The target, a DNA primase/nucleoside triphosphatase C-terminal domain-containing protein from Methanosarcinaceae: MVSLEGEIFSQDRYYYTRPDLGEKVPIQVLNFRRVFAAWSPKLKNTLYFEKAPEEPEEEGLKRVREIVLLQVYDWLAGREGLIELTESEFEQFMRIYEVFLRQSGEIRYSRQKKGRKTENLFELLESPYILREVKKGPFSDKL

The starting design, a 78-residue minibinder: GFSEEEIHEIFMENLRNYAEFQNFEFRDPEELFERFMEELERETGGRPLSLIRLQGFILMFLYRAMLEQKEEEARRRQ

Predicted structure:
């Protein structure tokens, strides 16, 4: 394991919000963080780095890429979960989140097939479910 | 709504959580709080907010503040 410029952690140590294709999950956004991700064939796992690995080929790392880890409360699972976003998906998320901040709504997350790839999608719904006020997350306990 | 004292408590709690999640240290949290309050007033016109929306405003503010601090630190190294 190479740790030249940051902390290394593995994907399999966390719960990920990963619904079946087309299934919509109500979420509450808690946090997000930019990290570098790389596939390790040796460990058969994705590794996350604070900084780009300096010599990924010497460590056998593949598909080094910058991503965003979005931390949410997953209302369907009843626990906190992570969602891995590309930059394009993060930009779409941020546009939705900025609207959410200005008006009521419920953010829903889904995975959709687009060609050979699966994409993360976020949408803001103005729905009666908002009457529950998203009180089920740790942040709403102070009401 | 929340009093300024309550918002300060919420802000500092969220700053701590954000910093831990990011593995990052903000230089001056009290100065950031003062800037946040000015921005919050501009964005909301002083209207009451739910806790969830307040936390969302804090999250977005801290994100921008972190980027600003990182950019400033990068310039000083040049």

The target site joined a strand carrying Asn31, Phe32 and Arg33 to a hydrophobic helical face bearing Met94, Tyr97, Phe100 and Leu101. The binder met it mainly with its first and third helices. Each variant was made from, and compared with, the best design so far, called the template. All structures and outcomes were predicted rather than measured, and real binding may differ.

## Variant 1

With p.Phe21Tyr + p.Leu51Lys + p.Ile52Leu, computed binding went down. In the template, binder Phe21 lay against target Asn31, Phe32, Arg33 and Gln71, and Ile52 against target Phe100 and Val134; Leu51 had no stable partner. The variant could not be placed reliably, and no single swap could be blamed.

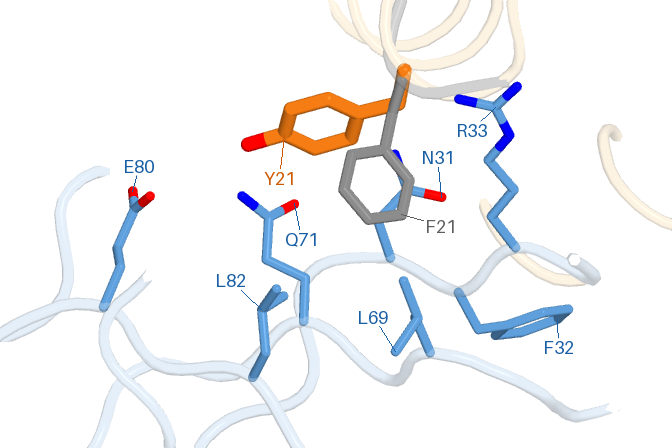
The p.Phe21Tyr swap is overlaid on the template's pose, with the old side chain gray, the new one orange and target residues, including Phe32, Arg33 and Gln71, blue. In every panel, a dashed line is a polar contact in that particular model; the description keeps to bonds found in a majority of the models.

## Variant 2

The pair p.Asn14Arg + p.Leu59Arg was far inferior by the score. Binder Asn14 had no consistent contact, whereas Leu59, on the third helix, nestled against target Asn31, Phe32 and Tyr97. No dependable complex emerged, perhaps because arginine brought charge into a largely aromatic patch.

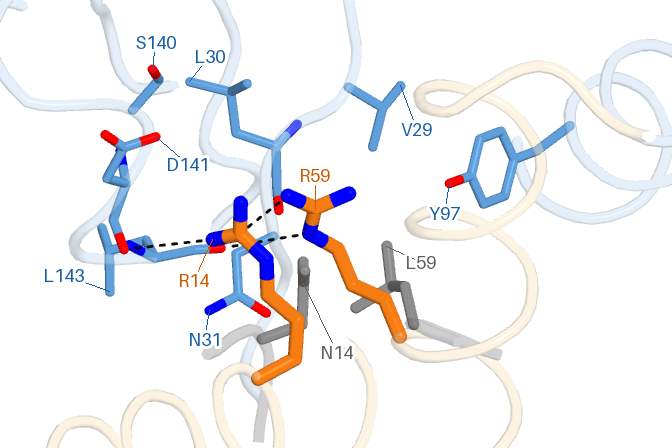
Swaps p.Asn14Arg + p.Leu59Arg appear with target Asn31, Tyr97 and Asp141.

## Variant 3

Combining p.Gln55Met + p.Leu59Ser was expected to give a much weaker binder. Binder Gln55 had only grazed target Gln28, so replacing the well-packed leucine with small, polar serine seemed the likelier cause. The new binding arrangement remained uncertain.

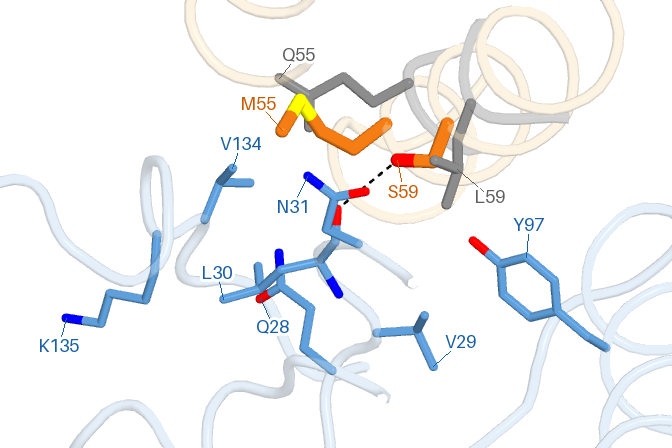
Swaps p.Gln55Met + p.Leu59Ser appear with target Gln28, Asn31 and Tyr97.

## Variant 4

The swap p.Arg53Glu lowered computed binding. Binder Arg53 had hydrogen-bonded to the backbone of target Leu101, near the end of a helix. Glutamate cannot donate that bond and may have been repelled by exposed carbonyl oxygens, although no trustworthy structure confirmed this.

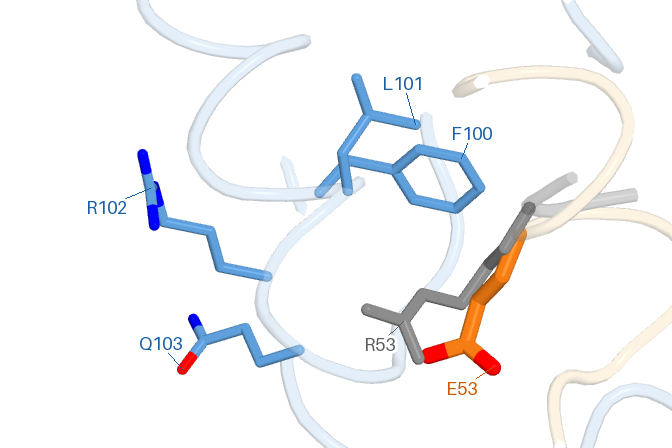
The p.Arg53Glu swap is shown beside target Phe100, Leu101 and Arg102.

## Variant 5

By the score, p.Gln55Trp was inferior. Binder Gln55 had made only glancing contact with target Gln28, and the tryptophan variant had no clear placement. The bulky ring may have fitted poorly where a flexible, polar chain had sat.

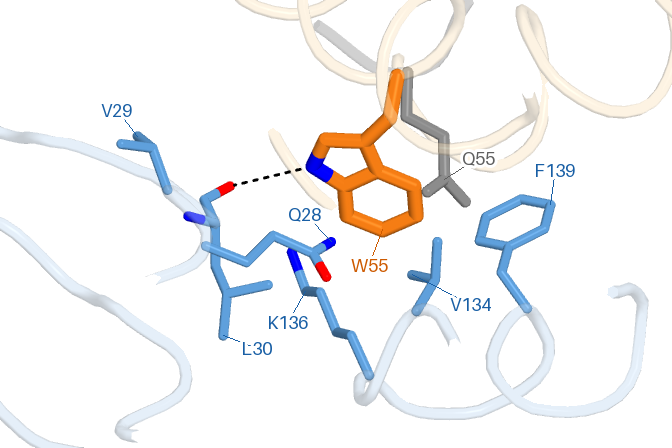
The p.Gln55Trp swap is drawn with target Gln28, Val134 and Phe139.

## Variant 6

With p.Phe21Tyr + p.Glu43Tyr + p.Gly56Tyr, computed binding fell sharply. Binder Glu43, on the second helix, had no lasting contact, but Phe21 engaged the target strand and Gly56 skimmed target Tyr97 and Leu101. Crowding at either position was plausible, though the complex was too uncertain to tell.

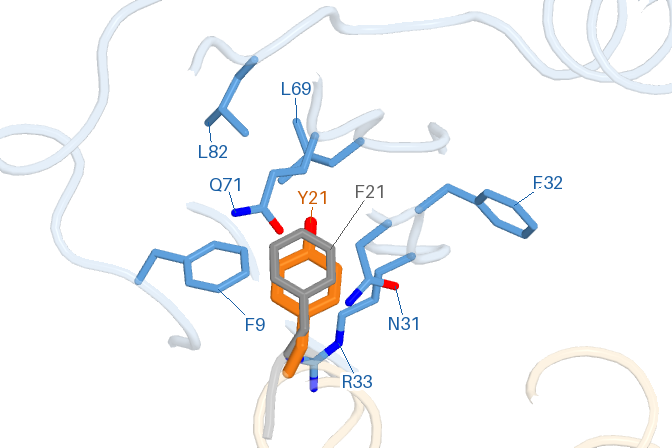
The p.Phe21Tyr swap appears among target Phe32, Arg33 and Leu82.

## Variant 7

The swap p.Asn14Glu was superior by the score and entered the template. Neither side chain at this first-helix position held a steady contact with the target, so the contacts did not explain the gain.

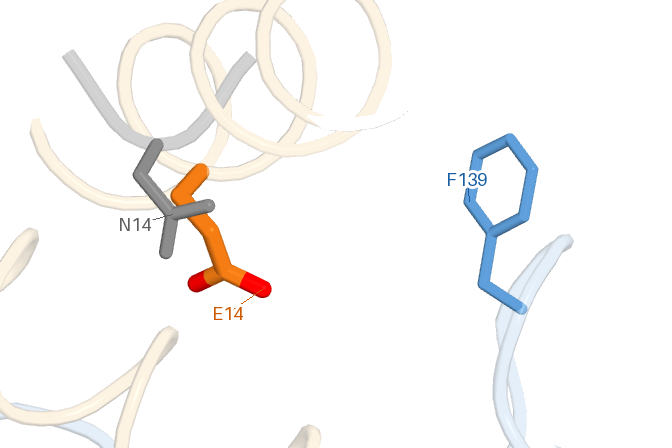
The p.Asn14Glu swap is shown with target Phe139.

## Variant 8

The pair p.Gln22Asn + p.Gly56Ala raised computed binding, and both swaps were carried forward. Binder Asn22 preserved glutamine's hydrogen bonds to target Asn31 and the Phe32 backbone, and its contact with Arg33. Binder Ala56 now rested on target Tyr97 and Phe100, while binder Tyr18 lost its packing against Asn31. The added methyl group may have filled a small hydrophobic gap, but neither swap was tested alone.

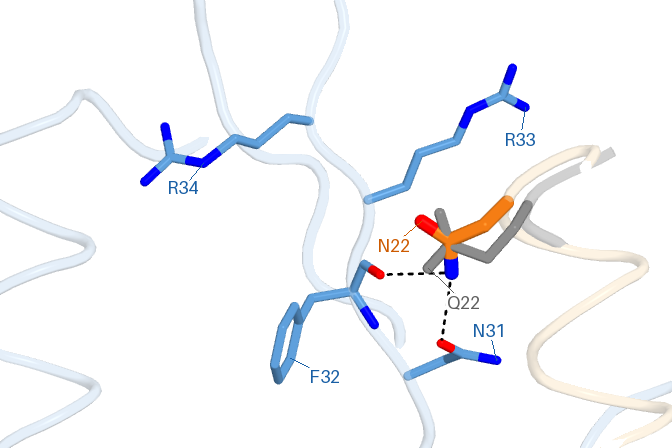
The p.Gln22Asn swap is drawn beside target Asn31, Phe32 and Arg33.

## Variant 9

Computed binding went down steeply with p.Leu59Ala. Binder Leu59 had bridged target Asn31 and Phe32 on the strand and Tyr97 on the helix; with alanine, no convincing complex was predicted. This isolated swap suggested that the position needed reach as well as nonpolar character.

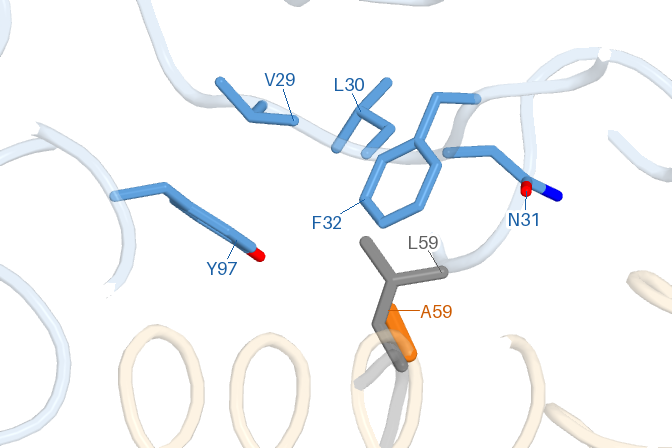
The p.Leu59Ala swap appears with target Asn31, Phe32 and Tyr97.

## Variant 10

The variant p.Glu14Asn + p.Arg27Glu + p.Arg53Ile was expected to be a stronger binder and became the template, restoring the original Asn14. Neither position 14 nor loop position 27 steadily touched the target, before or after. Binder Ile53 traded arginine's hydrogen bond to target Leu101 for packing against Phe100 and Ser104. Binder Gln55 lost a hydrogen bond to target Gln28, and Met60 its contact with target Leu101. The new packing may have outweighed these losses, but the three swaps were not separated.

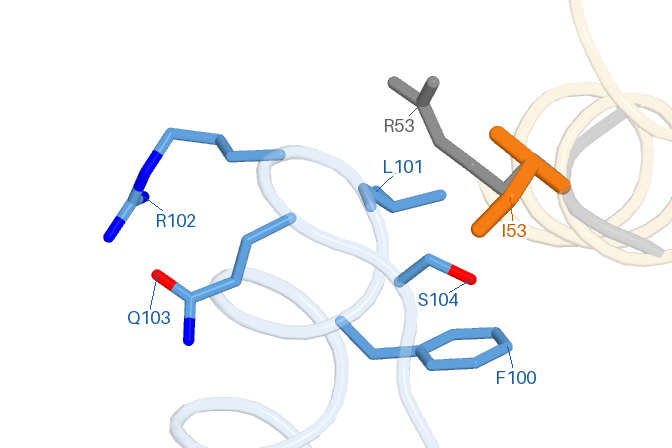
The p.Arg53Ile swap is shown with target Phe100, Leu101 and Ser104.

## Variant 11

The swap p.Tyr63Arg was markedly inferior by the score. On the third helix, arginine kept tyrosine's contacts with target Phe32 and Met94 but came close to target Arg34, suggesting repulsion between like charges. Binder Gln55 regained its bond to target Gln28, while Glu20 lost its packing and salt bridge with target Lys142, and Phe21 parted from target Leu143.

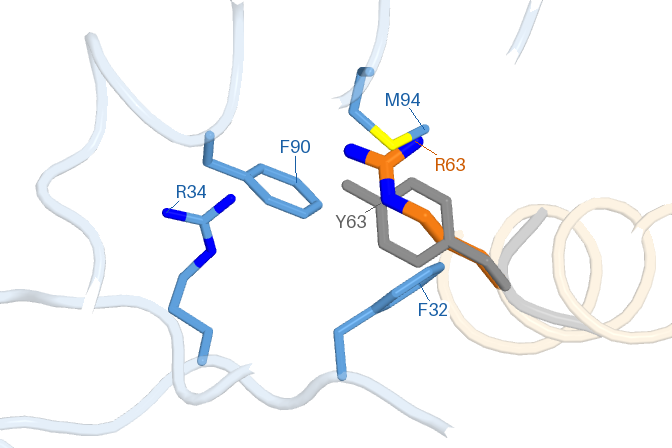
The p.Tyr63Arg swap is drawn with target Phe32, Arg34 and Met94.

## Variant 12

With p.Phe21Leu + p.Ile53Lys, computed binding dropped substantially. Binder Leu21 still held the target strand but missed Gln71, Leu82 and Leu143, which phenylalanine had reached. Binder Lys53 stayed against target Phe100, left Ser104 and hydrogen-bonded to the Phe100 and Gln103 backbones. Binder Asn17 and Glu20 also lost contacts, so a loosened first helix was one possible explanation.

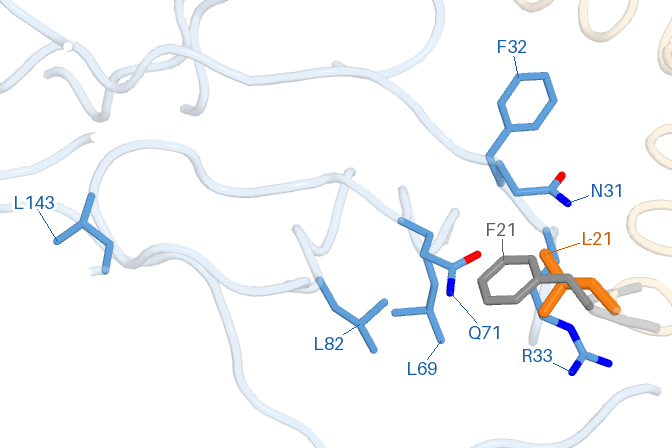
The p.Phe21Leu swap appears among target Arg33, Gln71, Leu82 and Leu143.

## Variant 13

The swap p.Asn17Tyr left computed binding about level, and the template stood. Binder Asn17 had touched target Phe139 and made a backbone hydrogen bond with Asn31. Tyrosine instead spread across target Gly137, Pro138 and Phe139, while binder Glu20 lost its salt bridge to target Lys142. Gains and losses may have cancelled.

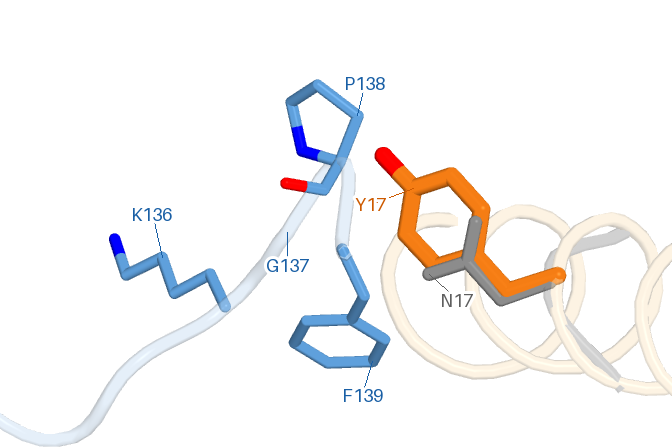
The p.Asn17Tyr swap is shown beside target Gly137, Pro138 and Phe139.

## Variant 14

The p.Leu59Lys variant was expected to be a far weaker binder. Leucine's fit against target Asn31, Phe32 and Tyr97 gave way to an unresolved interface. Lysine had ample length, but burying its charged tip was probably costly.

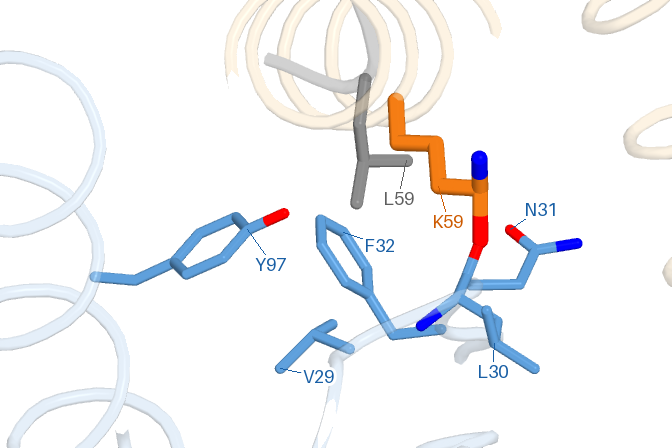
The p.Leu59Lys swap is drawn with target Asn31, Phe32 and Tyr97.

## Variant 15

The combination p.Tyr18Glu + p.Phe21Tyr + p.Leu51Pro was greatly inferior by the score. Binder Tyr18 had only brushed the strand that Phe21 engaged, while Leu51 by now lay against target Val134 and Lys136. Proline might have disturbed the third helix, but without a reliable structure the cause stayed open.

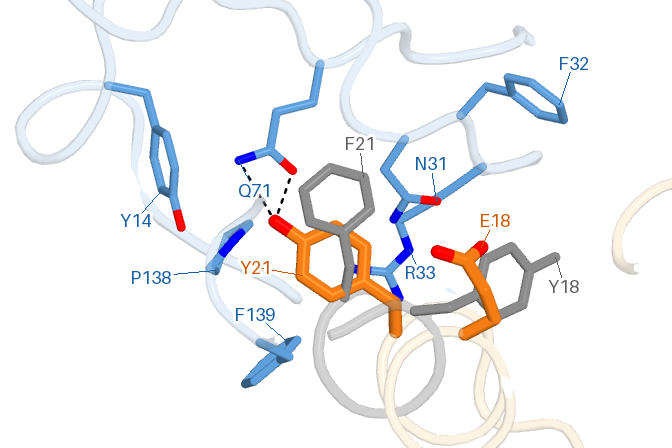
Swaps p.Tyr18Glu + p.Phe21Tyr appear with target Asn31, Phe32 and Arg33.

## Variant 16

On its own, p.Phe21Tyr sent computed binding far down. Tyrosine kept most of phenylalanine's contacts, including the backbone hydrogen bond to target Arg33, but lost target Leu82. Binder Asn17 lost its bond to target Asn31 and Glu20 its hold on target Lys142, although Met60 regained target Leu101. The extra hydroxyl probably suited this partly hydrophobic pocket poorly, and may also have harmed the earlier variants carrying it.

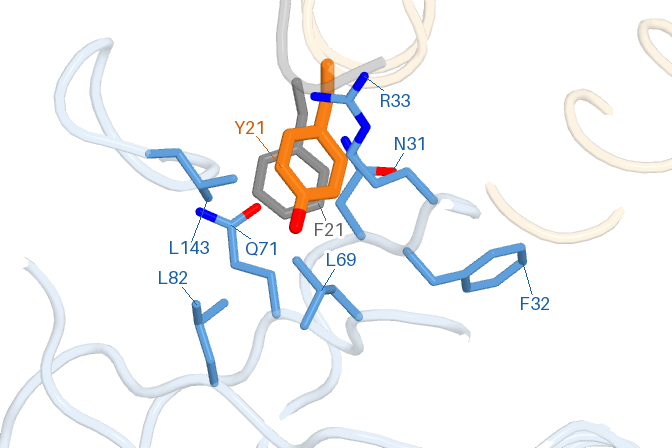
The p.Phe21Tyr swap is shown among target Arg33, Gln71, Leu82 and Leu143.

## The design and its site

The best design overall was variant 10, far superior to the start by the score: GFSEEEIHEIFMENLRNYAEFNNFEFEDPEELFERFMEELERETGGRPLSLIILQAFILMFLYRAMLEQKEEEARRRQ

It retained p.Gln22Asn + p.Arg27Glu + p.Arg53Ile + p.Gly56Ala.

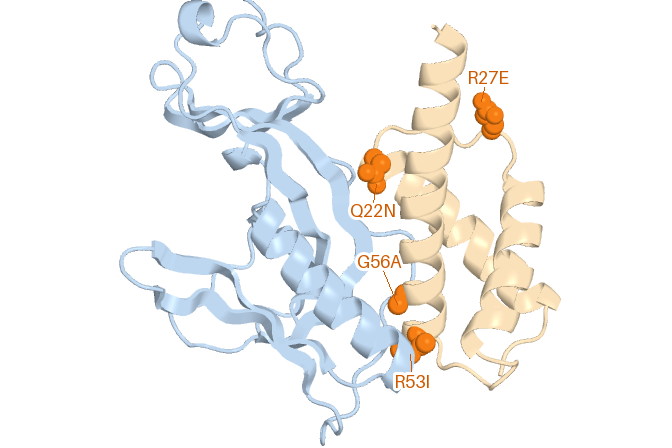
The whole final complex shows the target in pale blue, the binder in pale orange and the side chains changed from the start as orange spheres.

The predictions favored two closely fitted hydrophobic anchors on the binder. Position 21 preferred phenylalanine, reaching from the target strand to Leu82 and Leu143, and position 59 preferred leucine, spanning target Phe32 and Tyr97. Binder Tyr63 supplied an uncharged aromatic ring against target Phe32 and Met94.

Along the target helix, the favored design presented nonpolar Ile52, Ile53, Phe57 and Met60 around a small Ala56, though Ile53 and Ala56 were supported only in combinations. Polar binder residues completed the interface: Asn17 and Asn22 bonded to the target strand, Asn23 to target Glu50, Gln55 to the target Lys135 backbone, and Glu20 paired with target Lys142.

On the binder, the predictions disfavored a hydroxyl on ring 21, a short or positively charged residue at 59, glutamate at 53, tryptophan at 55, and arginine at 63, close to the target's own Arg34.